# Fitting a minibinder to a DinB-like protein

How does a small helical protein grip a surface that mixes greasy side chains, histidine rings and exposed charges? Covering the greasy parts frees ordered water, but every polar group buried along the way loses its water too and needs a new partner. That is the problem posed by this site on a DinB-like domain-containing protein from Chloroflexota.

The target's sequence: MTSRKQAILDRLAESRTYLDQVLDQVGDRWEQQVYSDGLGWTVRQLVAHLADAERGHYLQVTNIAEGKDLIPEDFDVERYNKRVTEKTADVTPTQAREQLATYRQQLNDWLAQLDEAKLDQKGRHASLQIMTVEQILGILSAHEHTHAADIAKALNITL

The starting binder, 65 residues long: MSVEEELEELIKKSPHAARNYLVSKVKSGEMTVEEAVEYLKKLRDKNPRFVPIMSYHIYYIKLLQ

Structure prediction before any mutation:
């Protein structure tokens, strides 16, 4: 495991470190809204979304590495996110952060064993773009970082 | 119609339509990757409900470099 896998692991660790630093500063404000439009996610709801996104990206990359496509051509990410928000209505901040950690360990363990050539396998991402396993893992870290930054902005957190 | 006016009409259909328009412009050479990313950031700022999907689109367009 050398430059390609290590670079992916480093980006995933970097985005997670940033997210965790932001979440450590939330205090009691878990029900404060991050977005005023759409699903109106609070901090807690957004972290539950991040936990589900981690699980979903793991399923996407594991299927693609096996030559399978999980995501249909008509996948509706907005409808999917609405359903997840409804199903995770009672998830606590502690539970969501535990899920994030558990799913990340699962992803890291899988990536450590993956044949490096599989990083070039292509499949459909939830955005409907055809991407390689490597690119999907990059988008996961970028997505996590963006949401962490939005939480920091909404709560006036400076690191 | 300006690029901004086109994007405002396309986002009414979906954020995927807006992405596809910008991808097409980048691939044809009519627009740089940097310009397309800036248009998406502006569109994201005006449409907070699409922030999750817009983060995916911004990353994807950067891969076209």
């Amino acid at each position: 495991m050398t430059s390609r896998k290590q670079a992916i692991l480093d980006r995933l660790a970097e985005s997670r470190t940033y997210l965790d630093q932001v979440l450590d500063q939330v205090g009691d404000r878990w029900e404060q809204q991050v977005y005023s439009d759409g699903l109106g996610w609070t901090v807690r709801q957004l972290v539950a979304h991040l936990a589900d996104a981690e699980r979903g990206h793991y399923l996407q990359v594991t299927n693609i590495a096996e030559g399978k496509d999980l995501i249909p051509e008509d996948f509706d990410v907005e409808r999917y996110n609405k359903r997840v928000t409804e199903k995770t209505a009672d998830v606590t901040p502690t539970q969501a952060r535990e899920q994030l950690a558990t799913y990340r360990q699962q992803l890291n363990d899988w990536l450590a064993q993956l044949d490096e050539a599989k990083l070039d396998q292509k499949g459909r991402h939830a955005s409907l773009q055809i991407m390689t396993v490597e690119q999907i893992l990059g988008i996961l870290s970028a997505h996590e970082h963006t949401h962490a930054a939005d939480i920091a902005k909404a709560l006036n957190i400076t690191l | 119609m300006s690029v901004e006016e086109e994007l405002e009409e396309l986002i009414k259909k979906s954020p995927h339509a807006a992405r596809n328009y910008l991808v097409s412009k980048v691939k044809s050479g009519e627009m740089t990757v940097e310009e397309a990313v800036e248009y998406l950031k502006k569109l994201r700022d005006k449409n907070p409900r699409f922030v999750p999907i817009m983060s995916y689109h911004i990353y994807y367009i950067k891969l076209l470099q």

Every structure and effect described here is computed, with outcomes resting on a model's assessment of the interface and not on measurement.

The binder lays its fourth helix across the site, with further contacts from the preceding loop and from helix 2. Each substitution is made in the working design, the best one found up to that point.

## The loop and the first turn of helix 4

Binder R49 sits in the loop, where it rests against the target's D37 and forms a salt bridge with it. Is it fair to say that R49Q outperforms the starting design? No, it is predicted to underperform by a wide margin. The model cannot place this design on the target with confidence. Glutamine is long and polar but neutral, so the missing positive charge is a likely cause.

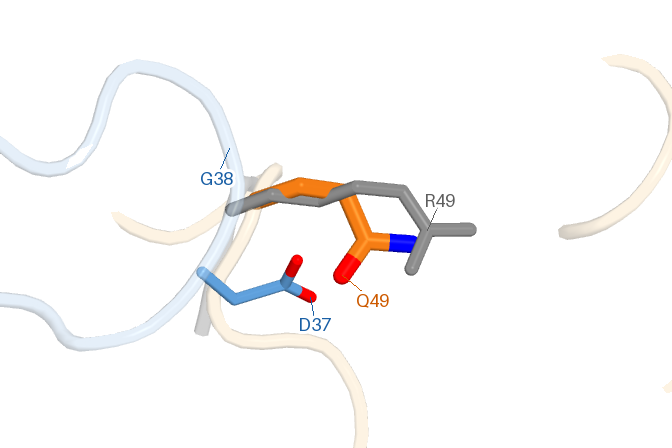
R49Q near target D37 and G38, with the variant laid onto the earlier pose, the old side chain gray, the new one orange and target residues blue. Here and below, any dashes link polar atoms that lie close in one sampled model; the text follows the consensus of the predictions, so the two can differ.

Its neighbor, binder P48, also leans on target D37. Does P48Q give better predicted affinity? Yes, it does. The glutamine lies against target Y35 and hydrogen-bonds to both the backbone and the side chain of S36. Proline has no hydrogen-bond donor, whereas an amide can plausibly satisfy this exposed stretch of target loop. P48Q is carried into the working design.

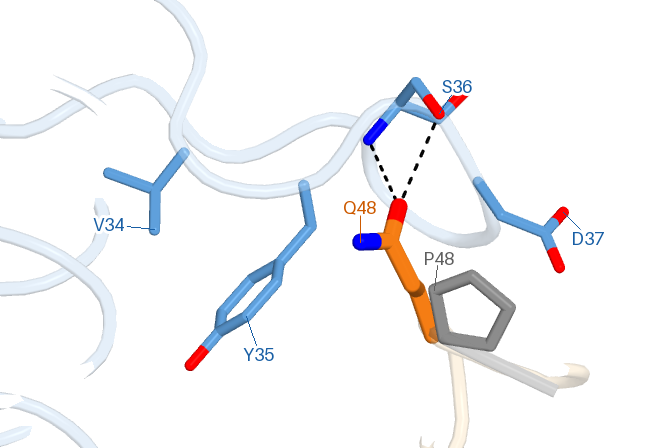
P48Q beside target V34, Y35, S36 and D37.

At the start of helix 4, binder V51 touches target Y35. What is the predicted binding outcome of V51I? A reduction. Isoleucine still meets Y35 and finds no new partner, so its extra carbon may simply crowd a tight spot.

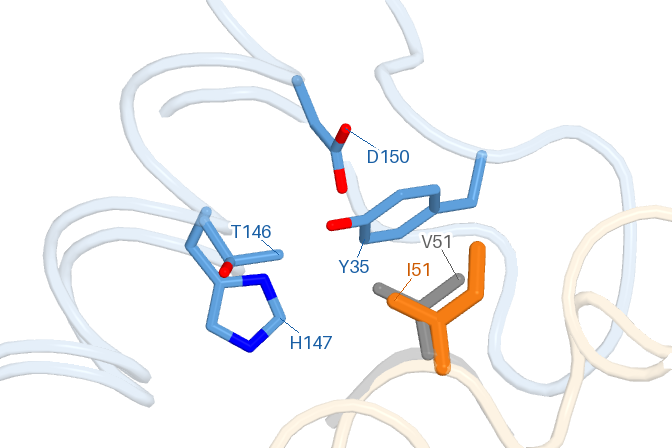
V51I with target Y35, T146, H147 and D150.

Binder N47, in the loop, only grazes target D37. Could you order N47D without worrying about losing binding? No, predicted binding drops sharply, and no reliable pose emerges. A negative charge next to D37 probably repels it, although the substitution could also disturb the loop's shape. Even a residue with little contact can matter.

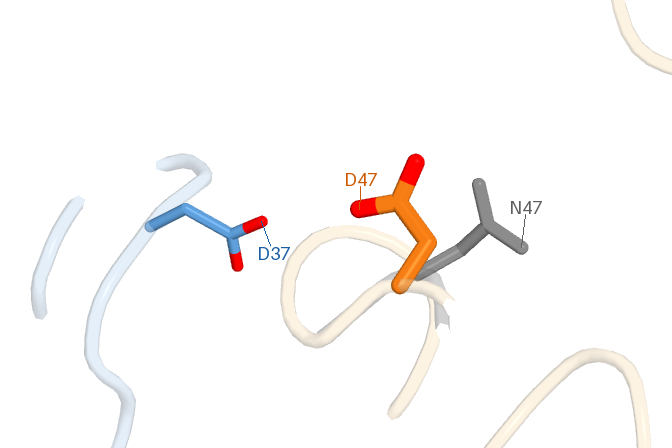
N47D near target D37.

Return to binder V51 and its contact with target Y35. How does V51E fare against the working design? It fares far worse in the prediction. The binder adopts a different pose, in which the glutamate hydrogen-bonds to target H49, H143 and H147. These histidines can evidently accept a carboxylate, but reaching them from position 51 seems to cost the fit elsewhere.

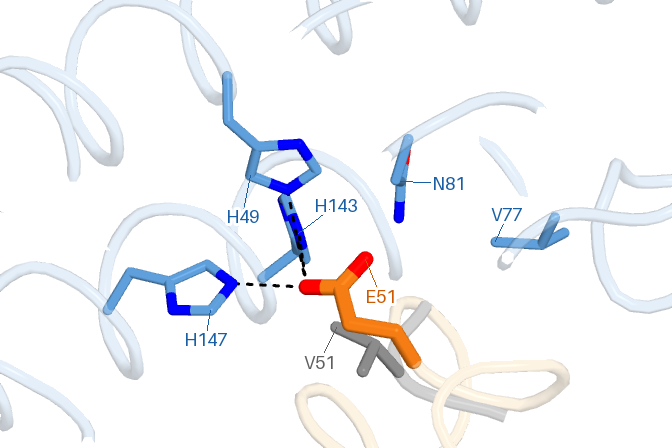
V51E with target H49, V77, N81, H143 and H147, the old binder laid onto the new pose.

Binder Q48 lies on target Y35 and hydrogen-bonds to S36. Would you be correct to say that Q48M outperforms the working design? You would not, as it is predicted to underperform. Methionine keeps the Y35 contact but loses the bonds to S36. Since the two side chains are similar in length, the amide appears to be what makes glutamine useful.

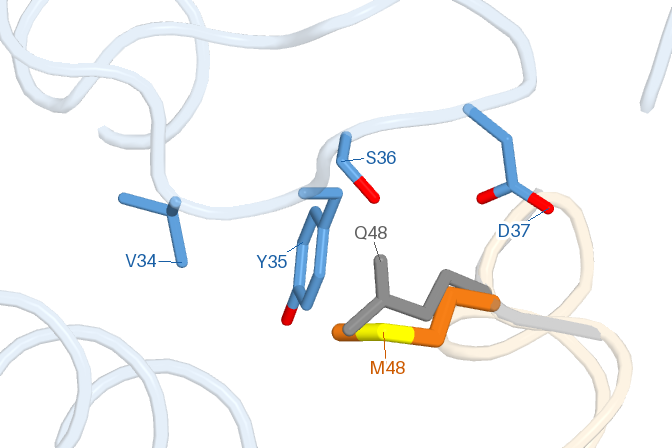
Q48M beside target V34, Y35, S36 and D37.

In the current working design, binder R49 still touches target D37, but its salt bridge goes to E78. Does R49Q improve affinity in this setting? No, predicted affinity is much poorer, and the placement is again uncertain. The arginine seems to serve an acidic neighborhood in which either carboxylate can be its partner.

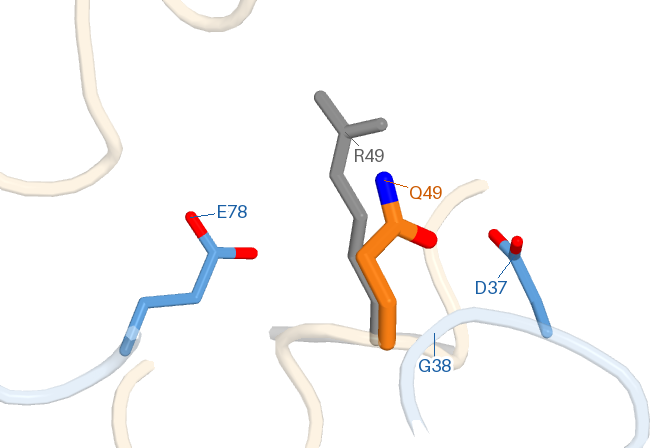
R49Q, laid onto the earlier pose, near target D37, G38 and E78.

## Helix 4 and the loop leading into it

Binder S55, about a turn along the helix, sits against target T146. What does S55N do to predicted binding? It brings a large reduction, with no dependable pose. Serine is small, and there may be no room for an amide where the binder's helix meets the target's.

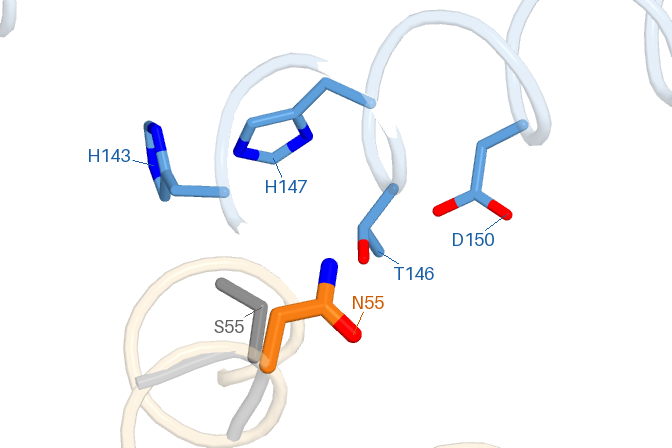
S55N, laid onto the earlier pose, with target H143, T146, H147 and D150.

S55E replaces that same serine, facing target T146, with a longer, charged side chain. Is it safe to order? No, binding is expected to fall steeply, and the model again settles on no convincing complex. A neutral and an acidic replacement both do badly, which points to size as their shared problem.

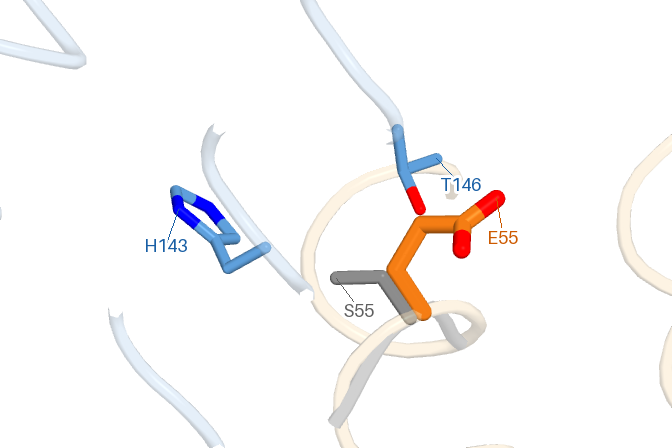
S55E, laid onto the earlier pose, with target H143 and T146.

Back in the loop, binder Q48 has its contacts with target Y35 and S36. How does Q48G compare? Far worse, by prediction. The binder has no well-defined position on the target. Glycine gives up the packing that methionine retained as well as the side-chain hydrogen bonds, and it probably loosens the loop too.

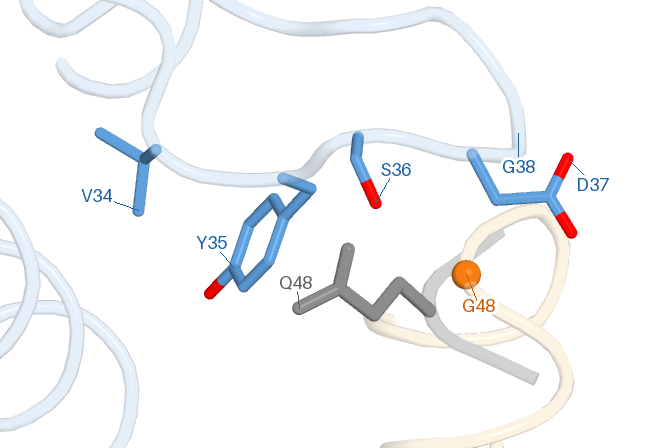
Q48G beside target V34, Y35, S36, D37 and G38.

Farther along helix 4, binder Y59 covers target G138, I139 and A142. Is it true that Y59W outperforms the working design? No, it is predicted to fall far short. Tryptophan keeps A142 and adds a hydrogen bond to T146, but loses G138 and I139. The small glycine and alanine leave a shallow seat on the target helix, which apparently suits a single ring better than a fused pair.

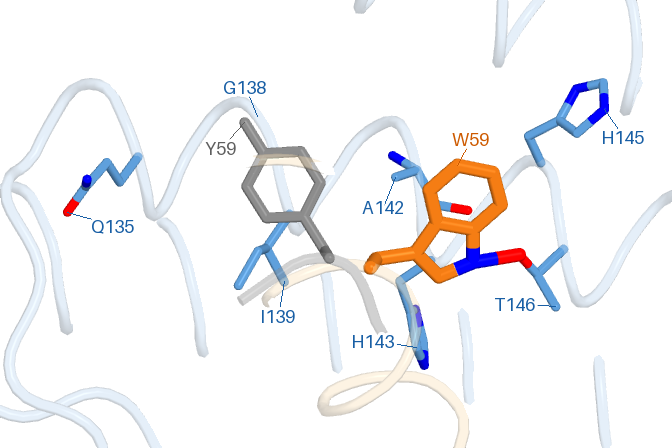
Y59W with target Q135, G138, I139, A142, H143, H145 and T146.

V51T exchanges one methyl of the binder valine that touches target Y35 for a hydroxyl. Does that give better affinity? No, predicted affinity is poorer. Threonine maintains the Y35 contact but makes no hydrogen bond to the target. It retains valine's branched bulk, and its hydroxyl may lose water without compensation.

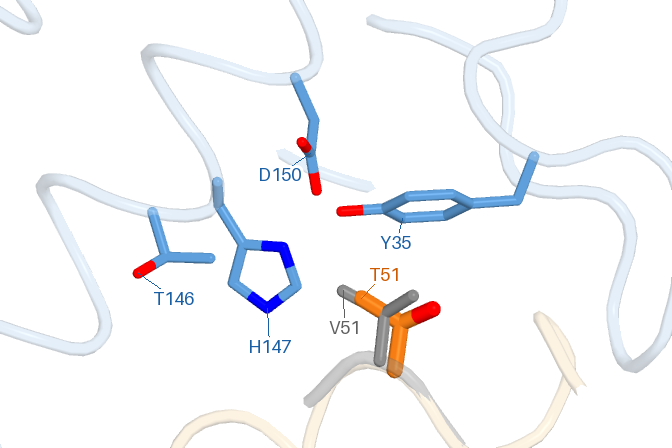
V51T with target Y35, T146, H147 and D150.

V51A trims the same valine, still against target Y35, to a single methyl. What is the predicted outcome? An improvement. Alanine continues to touch Y35, and binder R44 in helix 3 gains a salt bridge with target D150. A smaller side chain may let the proteins settle closer, consistent with the losses for isoleucine, threonine and glutamate. Alanine also favors helices. V51A joins P48Q in the working design.

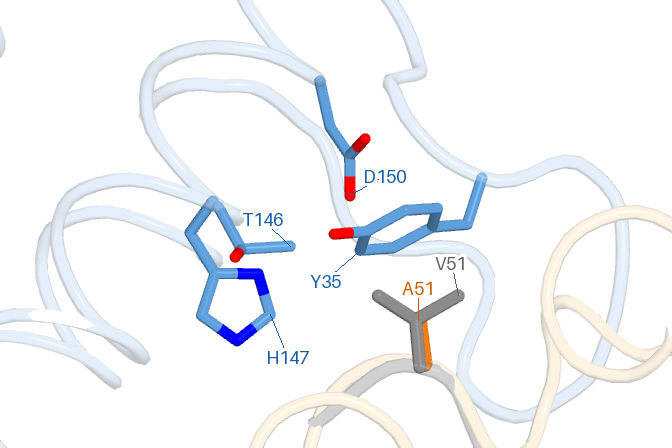
V51A with target Y35, T146, H147 and D150.

Binder Y59 now contacts target M131 along with G138, I139 and A142. Can you order Y59D and expect binding to hold? No, the prediction is a severe drop, without a trustworthy pose. Aspartate removes the ring and brings a charge to a largely nonpolar patch. Taken with the tryptophan design, this suggests that the position needs both the right shape and a hydrophobic face.

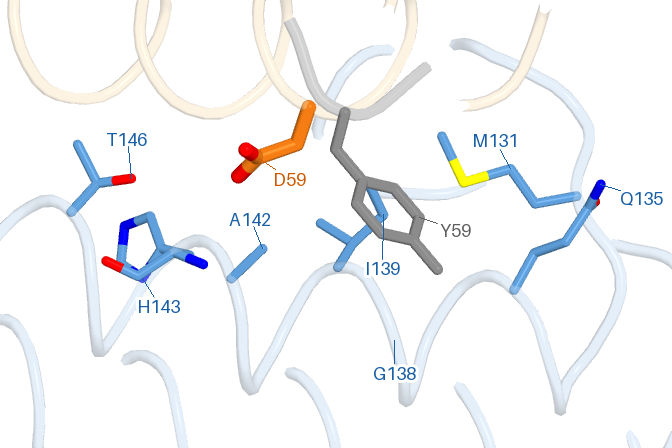
Y59D with target M131, Q135, G138, I139, A142, H143 and T146.

Binder R49 at this stage rests on target D37 and makes a backbone hydrogen bond to it. How does R49N fare? Much worse in the model, which finds no secure placement. Asparagine is both shorter and uncharged, so it probably cannot match arginine's reach or its attraction to the nearby acids.

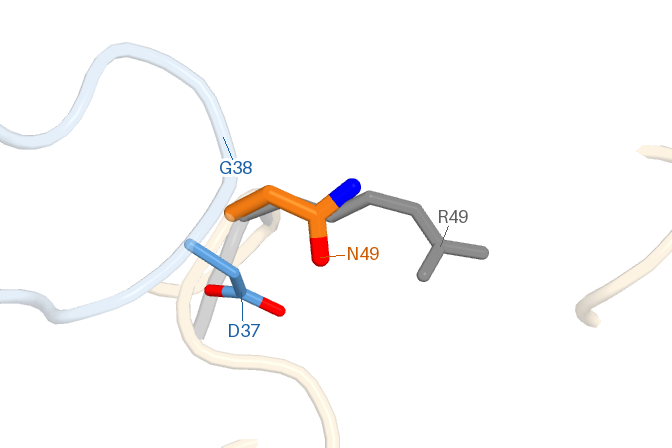
R49N, laid onto the earlier pose, near target D37 and G38.

## Across the site, from Q129 to W41

Binder H57, on helix 4, just brushes target S127. Is it correct that H57Y outperforms the working design? No, it is predicted to underperform badly. The tyrosine contacts target Q129, binder R19 gains a hydrogen bond to Q129, and binder Y56 gains bonds to Q129 and H143. Meanwhile, binder H16 and R19 lose their hold on S127, and the bridge from binder R44 to target D150 disappears. The larger ring seems to shift the interface, and the new bonds do not make up for it.

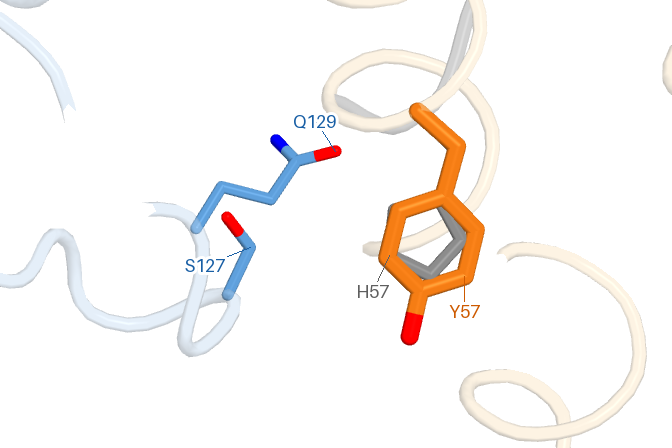
H57Y near target S127 and Q129.

Consider R49Q with A51 in place, where the binder's arginine touches target D37 and bonds to it through the backbone. Is predicted affinity better in this background? No, it is far poorer, with no confident placement. Glutamine could in principle make the same backbone bond, so the contacts alone do not explain the loss. Longer-range attraction to the target's acids remains a plausible reason.

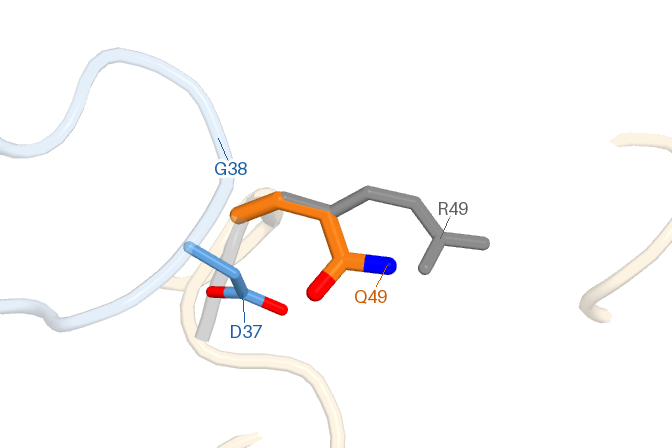
R49Q in the A51 background, laid onto the earlier pose, near target D37 and G38.

Binder Y60, late in helix 4, lies against target Q129 and hydrogen-bonds to it. What outcome is predicted for Y60G? A reduction. Glycine hardly reaches Q129, binder R19 loses its bond to the backbone of target S127, and binder Y59 loses contact with M131. The tyrosine probably steadies its neighbors as well as binding directly, and glycine may weaken the helix.

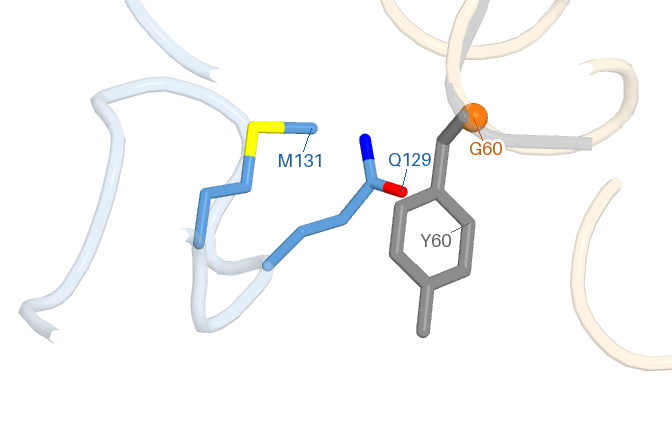
Y60G near target Q129 and M131.

Binder P52, in the first turn of helix 4, sits against target W41 and H147. Could you order P52D without fear of losing binding? Yes, predicted binding improves greatly. Aspartate keeps both contacts and hydrogen-bonds to target H49, N81, H143 and H147. That apparently outweighs the loss of three contacts, from binder H16 to target S127, from R49's backbone bond to D37, and from S55 to H143. Glutamate at position 51 reached the same histidines only in a different pose, whereas position 52 seems to present a carboxylate from where the helix already lies. P52D is kept.

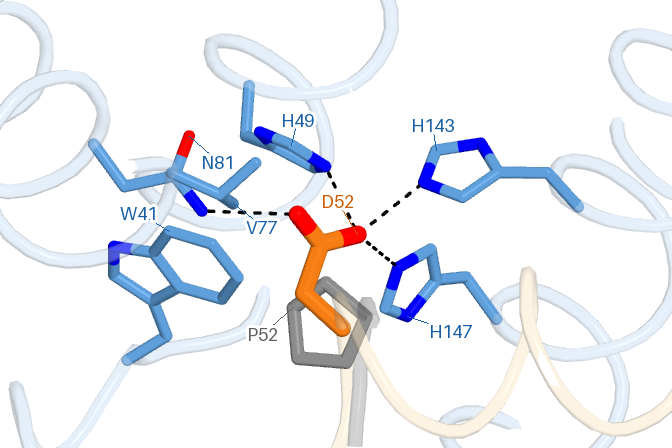
P52D with target W41, H49, V77, N81, H143 and H147.

## The interface as a whole

The best design overall combines P48Q, V51A and P52D. It is predicted to bind far better than the starting design, and its modelled interface is confident.

Its sequence: MSVEEELEELIKKSPHAARNYLVSKVKSGEMTVEEAVEYLKKLRDKNQRFADIMSYHIYYIKLLQ

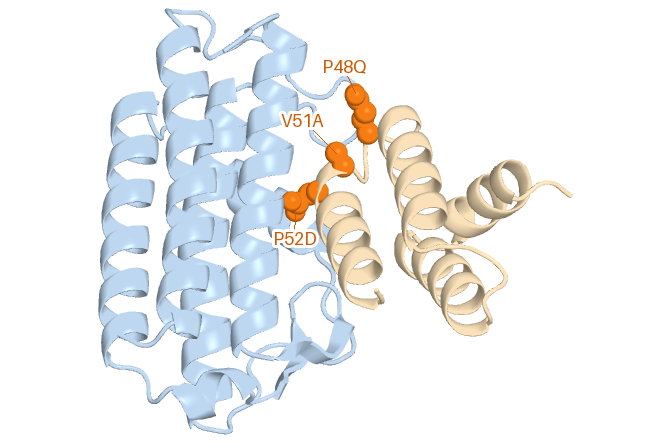
The whole final complex, with the target pale blue, the binder pale orange and the side chains that differ from the start as orange spheres.

So what does this target want? The predictions favor an aspartate at binder position 52, facing the target's H49, H143, H147 and N81. Around it they favor small side chains, alanine at 51 and serine at 55. In the loop they favor a glutamine at 48 that can bond to target S36, and an arginine at 49 near the acidic D37 and E78.

Farther along helix 4, they favor tyrosine at 59 on the patch formed by target M131, G138, I139 and A142, and tyrosine at 60 against Q129. Binder H16, R19, R44, F50, I53, Y56 and L63 also contact the target in the final model, but none is substituted, so their preferences remain untested.

The predictions argue against an acid at binder position 47, 51, 55 or 59, extra bulk at 51, 55, 57 or 59, a neutral amide at 49, and glycine at 48 or 60. New hydrogen bonds appear to help when the rest of the interface can stay largely where it is.